# A minibinder against a polyhydroxyalkanoic acid system protein

The most distinctive residue of this site is a leucine, the middle of three in a row, whose greasy side chain projects from a loop of the target. That target is a polyhydroxyalkanoic acid system protein from Pseudobdellovibrionaceae, possibly a single domain of it, and the binder was an 85-residue helical miniprotein. All structures and changes in binding came from a prediction model, and none was measured at the bench.

Target sequence: MPKVTIDHKSTLSPQDAFAKIKTFFESDQDIRRLDPNLTCSFVEAQLRGKATGKQFKADISVSGVGAGSLVNVVVDLPLLLTPLKGKIQETIQKKLSKYVT

Starting binder: NSFAKLDRFSILSILEWLYEEMKDDPELLEKVYEFLEGAREYFEGSEEKRENPAFFRELERWMENPPRNREELKEMIEALRRRLQ

Modelled complex:
Amino acid sequence: MPKVTIDHKSTLSPQDAFAKIKTFFESDQDIRRLDPNLTCSFVEAQLRGKATGKQFKADISVSGVGAGSLVNVVVDLPLLLTPLKGKIQETIQKKLSKYVT
Amino acid sequence: NSFAKLDRFSILSILEWLYEEMKDDPELLEKVYEFLEGAREYFEGSEEKRENPAFFRELERWMENPPRNREELKEMIEALRRRLQ
């Protein structure tokens, strides 16, 4: 199974970064265009989340690094999306850079 | 569990995503081609194809004569959407 792993450093606190990424996964129209059936669950106390759809599944975690944070997103893709793996990775990286500064 | 089997809704969603996400990207049509050729191995001989012949006949027609620009990709998407029924 192809996997996309994104590690994104942020200057935001872990709690603030988590809030931003939660909002991204819950409301972003571009990600929902890719997978309209996407459902999300988040555990704020653990700074962890999951997004599950027909096209992909994502595991999200946020941890502290100095005064900032590290956002880790691991996406599991079906084999049929292998040709798009790089574009999906680029899209997620761009969104994280935009929303989780 | 794993991902749902490939179905016509998933194919269309991915094409629509490419159409919007890569609207200014010169590699748009190449990525559409790569996706569809990879997807062929998954839908050929599948129950989804057998149960939805109009959709997959239309899809294969477009794969034989691919869209030459973004406007033709939109035409393809609309034609496939009409076949979701």

The starting binder laid its N-terminal loop beside target K54 to K57 and P78. Its first helix ran past target L34 toward K87, and its second covered the loop carrying that central leucine, L80. Mutations always refer to the binder, and each mutant was compared with the current lead, initially this starting design.

## The first helix and its neighbours

W17→F made predicted binding weaker. The tryptophan, on the first helix, had lain against target R33, L34, K87, I88 and T91, whereas phenylalanine kept only L34 and I88. Binder E16 picked up R33, but the smaller ring probably could not span both the hydrophobic floor and its polar rim.

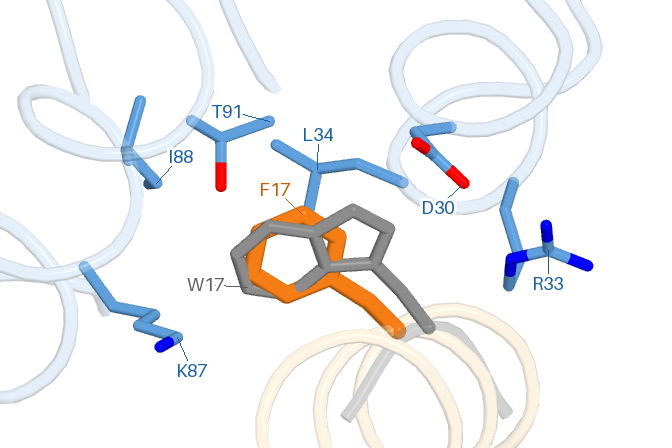
W17→F near target R33, L34, K87, I88 and T91, with the old side chain gray, the new one orange and target residues blue. Each close-up shows one of several predicted models, with close polar atoms joined by dashes; the text goes by what most predictions agree on, which may be fewer bonds.

The combination S2→E, S13→Y, I14→D and L18→G was predicted to destabilize the complex severely, and the model could not place the binder reliably. Binder S2 had grazed target K57, S13 had met P36, I14 had touched Q55 and L81, and L18 had rested on L84. Replacing hydrophobic helix residues with a carboxylate and a glycine is a plausible cause, though no single mutation can be blamed.

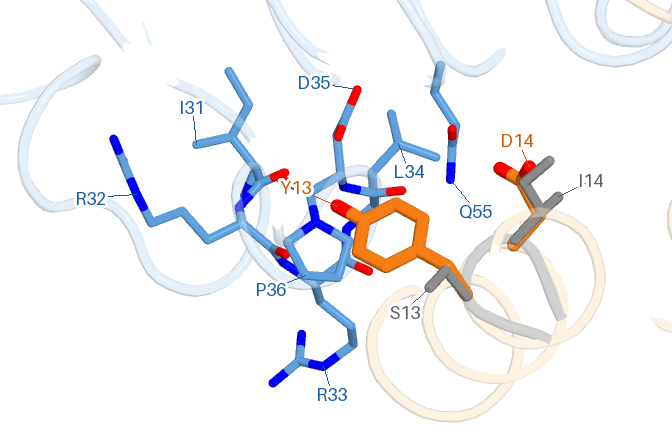
I14→D and S13→Y, superimposed on the earlier pose, near target L34, P36 and Q55.

With L18→F, the design underperformed badly in silico. The ring kept the leucine's contact with target L84 and added P83, but binder W17 lost target T91, and distant F3 lost D76 and L77. The extra bulk may have shifted the whole binder on the site.

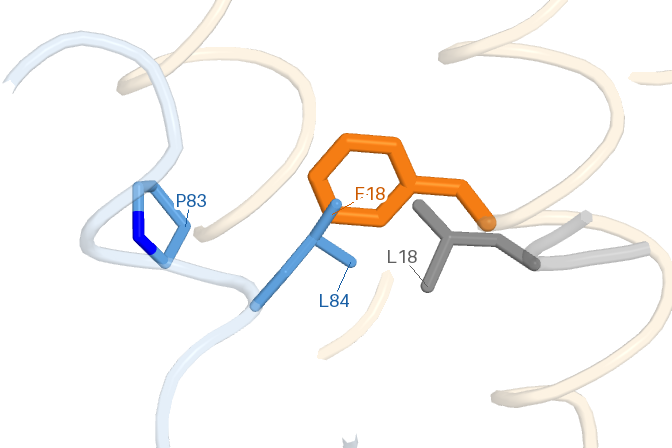
L18→F beside target P83 and L84.

S10→Q was predicted to be harmless but brought no gain. On the first helix, the serine's hydrogen bond to target Q55 gave way to simple packing, and binder F35 lost target L81. That hydrogen bond appeared dispensable, and the serine stayed.

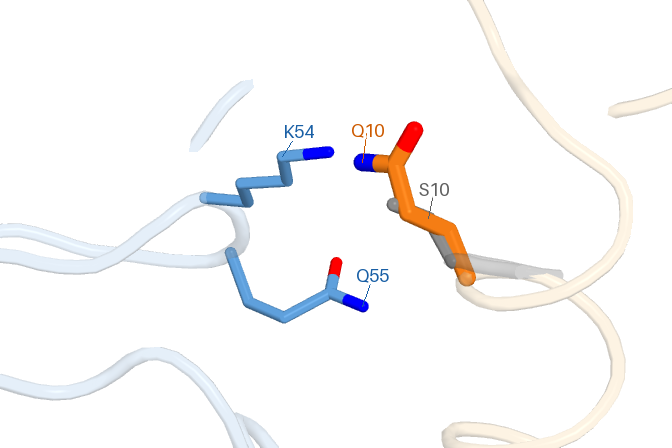
S10→Q beside target K54 and Q55.

Predicted binding was far weaker with L18→N, for which no dependable pose emerged. Asparagine is near leucine in size, but offers a polar amide to target L84 and favors helices less. Together with the phenylalanine result, this suggested that the position needed both hydrophobicity and a modest size.

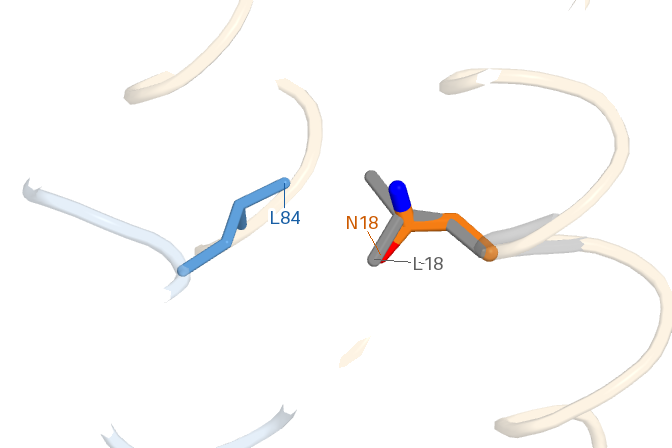
L18→N, overlaid on the earlier pose, next to target L84.

D7→K with W17→D was predicted to be very harmful, leaving the binder's placement uncertain. The first mutation turned a loop salt bridge with target K54 into a potential repulsion. The second replaced the broad ring over target L34 and I88 with a small charged group. Either could have been responsible.

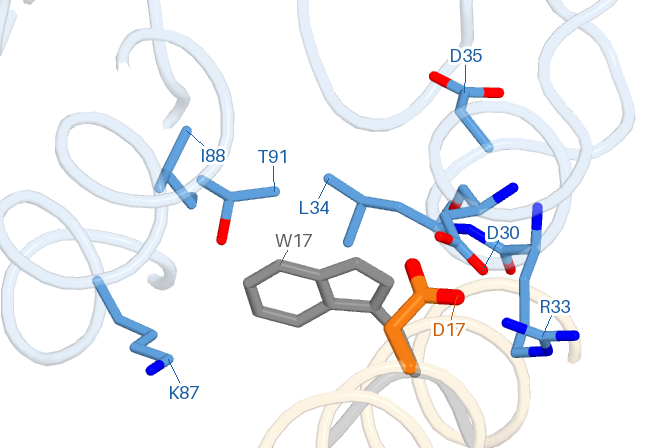
W17→D, set on the earlier pose, among target D30, R33, L34, K87 and I88.

The L6→R and F35→N mutant was far inferior by the score and also lacked a trustworthy pose. Binder L6 in the loop and F35 on the second helix had both covered target L80, with F35 also reaching L81. Making both polar probably stripped the leucines of their hydrophobic partners.

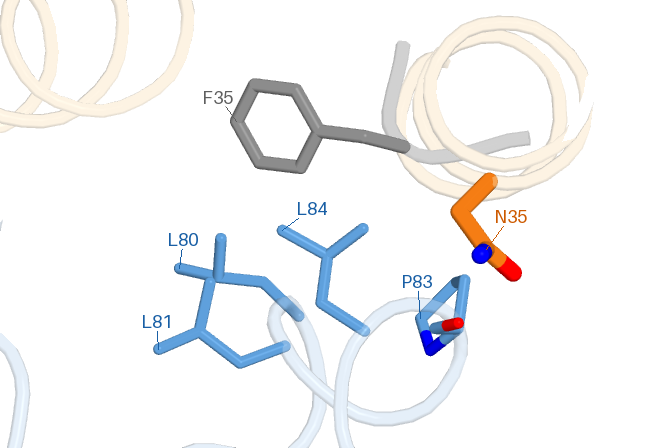
F35→N, mapped onto the earlier pose, near target L80, L81, P83 and L84.

## The N-terminal loop and the helix rim

N1→D outperformed the starting design in silico and became the current lead. The terminal asparagine had brushed target K57, and the aspartate only brushed M1, while binder S10 and I14 lost their contacts with target Q55. These changes did not explain the gain. A negative charge might suit the nearby lysines, but no new salt bridge appeared.

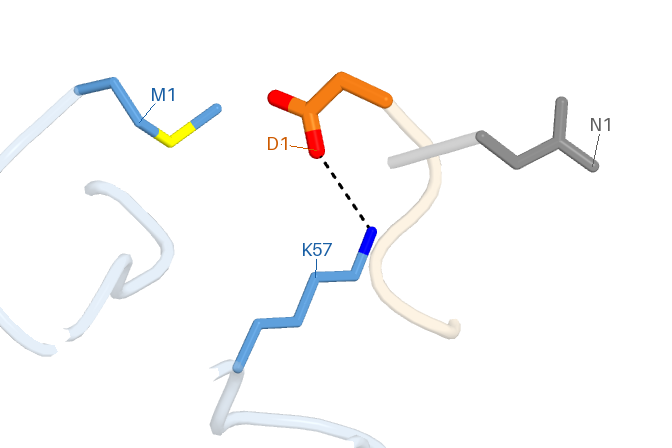
N1→D near target M1 and K57.

I14→V was predicted to destabilize the complex. Valine still touched target L81, and binder Y42 gained L79, but the binder's S13, W17 and E34 lost target P36, R33 and P83, respectively. In this background, removing one carbon may have let the helices settle differently.

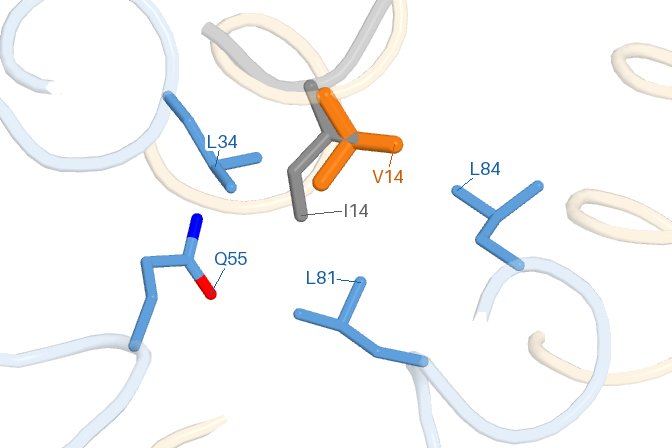
I14→V among target L34, Q55, L81 and L84.

Predicted binding grew stronger with S13→N and E21→Q, and both were carried forward. Asparagine kept the serine's contact with target P36. Binder E21 had hydrogen-bonded to target T91 but sat near the like charge of D30, whereas neutral glutamine lay against K87. Relief of that repulsion is a reasonable, unisolated explanation. Binder S2 also gained a backbone hydrogen bond to target K57, although A4 lost one to K54.

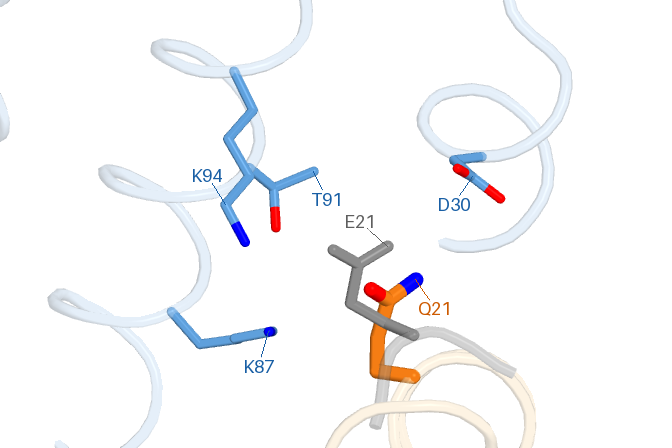
E21→Q near target D30, K87, T91 and K94.

A4→P, L6→Q, I14→V and F56→Y together were superior by the score, and this mutant became the current lead. Proline packed against target K54, where the alanine had made no lasting contact, and may have stiffened the loop. Glutamine kept the leucine's contacts with target P78 and L80 while hydrogen-bonding to the K54 backbone. Binder V14 retained target L81 but not Q55, and binder position 56, on the fourth helix, stayed off the interface. Since I14→V alone had been unfavorable, it was either offset by its companions or better suited to the new background.

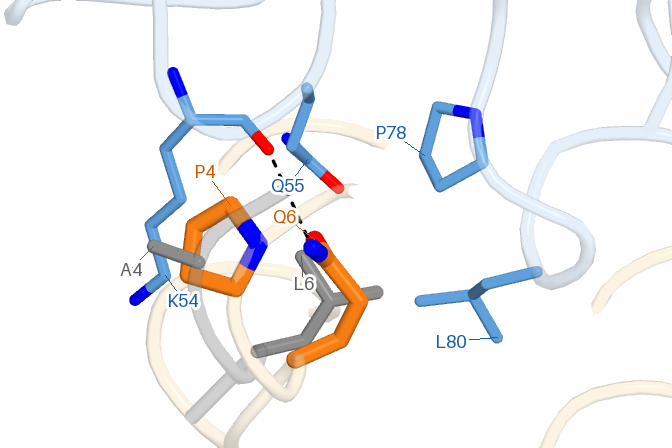
L6→Q and A4→P beside target K54, Q55, P78 and L80.

## The loop pocket and the leucine patch

D1→E, F3→Q, A39→L and Y42→M made predicted binding much weaker. Binder F3 had filled a pocket formed by target M1, K54 to K57 and D76 to P78. Glutamine left it for L79, hydrogen-bonding to that backbone, and the hydrogen bonds from binder S2 and Q6 disappeared. E1 made no lasting contact, while L39 and M42 on the second helix both met target L80. The emptied pocket was the likeliest cause, though it was not isolated here.

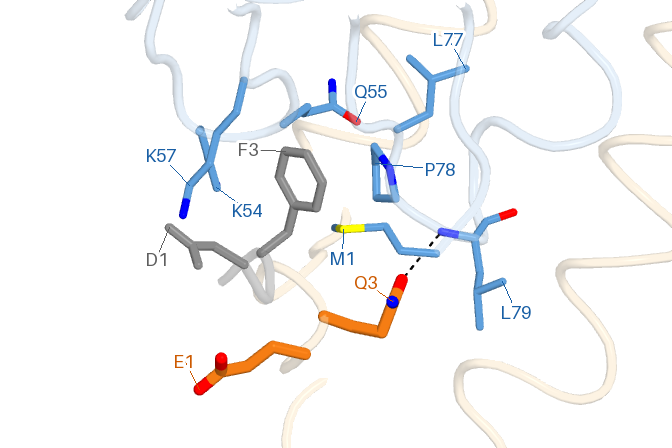
F3→Q and D1→E near target M1, K54, K57, P78 and L79.

The set V14→L, Q21→P, L28→E and A39→I underperformed in silico. Binder L14 extended from target L81 to L80 and L84, and I39 packed more fully against L80 than alanine had. Binder E28 formed a salt bridge with target K87, but D25 lost its own. Proline gave up the glutamine's faint contacts and may have distorted the end of the first helix. The added hydrophobic contact did not yield a net gain.

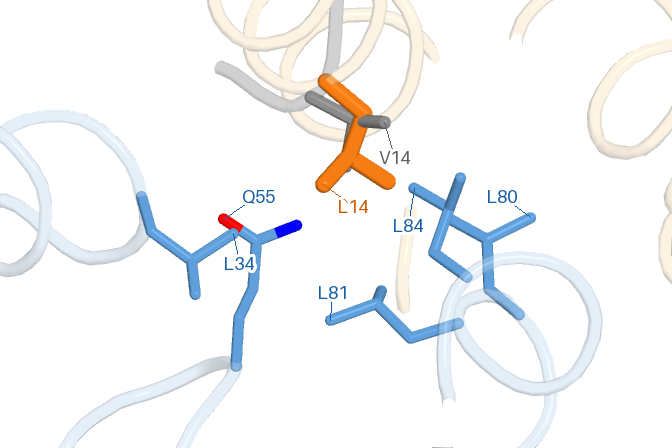
V14→L among target L34, Q55, L80, L81 and L84.

F3→Y paired with F35→Y was predicted to be harmful. Binder Y3 kept most of the pocket and hydrogen-bonded to the backbone of target K57, D76 and L77, while Y35 added L81 to its contact with L80. Binder S2, however, lost its bond to target K57, and Q6 lost P78. One or both hydroxyls may have cost more to bury than they returned.

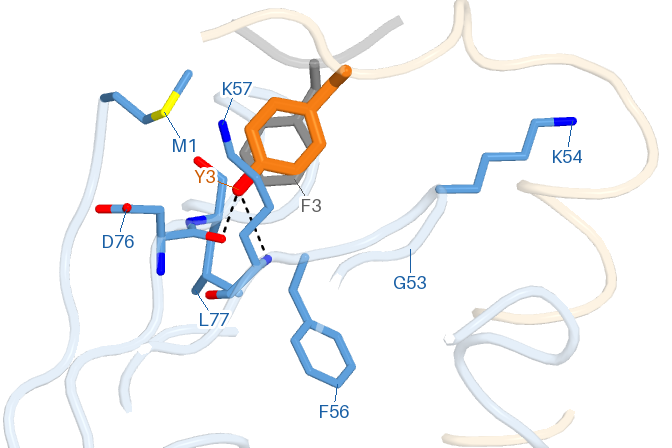
F3→Y near target M1, F56, K57, D76 and L77.

F3→E with S10→Y proved far inferior by the score. Glutamate made no stable contact with the target, and the loop hydrogen bonds from binder S2 and Q6 were lost. The tyrosine reached beyond target Q55 to L80 and L81, but evidently could not make up for the vacated pocket.

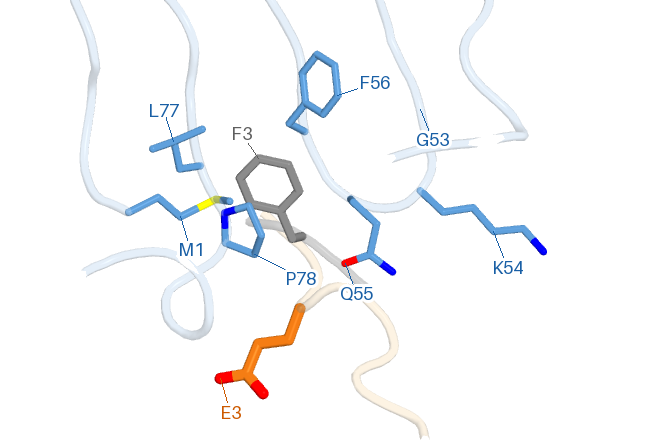
F3→E near target M1, K54, Q55, F56 and P78.

On its own, F3→E was predicted to destabilize the complex, though less severely. The glutamate touched target M1 and P78 and hydrogen-bonded to the L79 backbone, while binder S2 again lost its bond to K57. This isolated the value of the ring, and implied that S10→Y had deepened the previous loss.

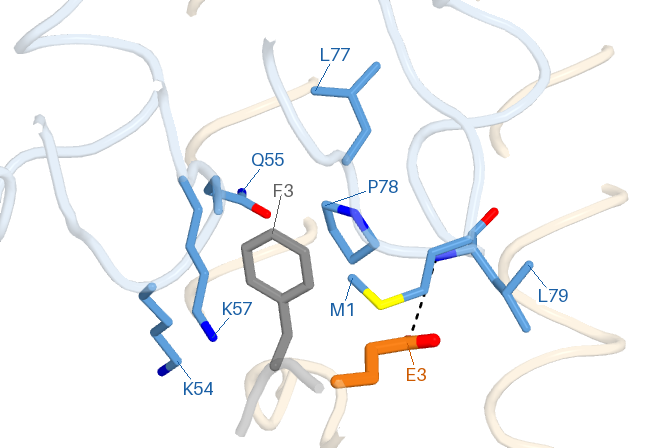
F3→E alone, near target M1, K57, P78 and L79.

The mutant carrying V14→Y, W17→F, Q21→K and L28→Y underperformed by a wide margin in silico. Binder Y14 added target L34 to its L81 contact, while F17 lost K87 and I88 and moved toward L84. Binder K21 formed a salt bridge with target D30, and Y28 stayed against K87. The new ion pair did not rescue the design, perhaps because the rearranged rings fitted poorly; W17→F had already been unfavorable alone.

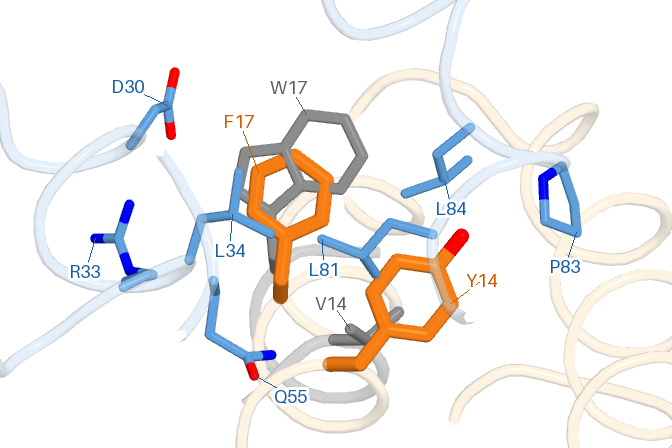
W17→F and V14→Y near target D30, R33, L34, L81 and L84.

## The interface as a whole

The best design carried N1→D, A4→P, L6→Q, S13→N, I14→V, E21→Q and F56→Y. Its predicted binding was far stronger than that of the start, and its interface was modelled with confidence.

Final binder: DSFPKQDRFSILNVLEWLYEQMKDDPELLEKVYEFLEGAREYFEGSEEKRENPAFYRELERWMENPPRNREELKEMIEALRRRLQ

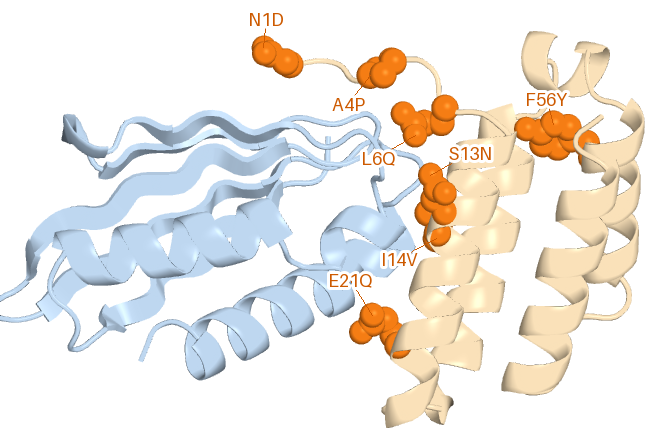
The whole final complex, with the target pale blue, the binder pale orange and the side chains that differ from the start as orange spheres.

The predictions favored three hydrophobic anchors on the binder: phenylalanine at 3 in the pocket between target F56 and P78, tryptophan at 17 across target L34, K87 and I88, and leucine at 18 against target L84. In the best design, binder F35, Y42 and F43 covered target L80, and V14 met L81, although valine was not shown to be better than isoleucine.

Around this core, the favored designs had an acidic first residue, P4 and Q6 against target K54, and neutral glutamine at 21 near target D30. They also kept salt bridges from binder D7 to target K54 and from D25 to K87. Most of these features were never tested separately. The predictions argued against a charged residue at 3, a smaller ring at 17, a bulkier or polar residue at 18, and stripping the hydrophobic cover from target L80. Extra contacts elsewhere did not compensate for disturbing an anchor.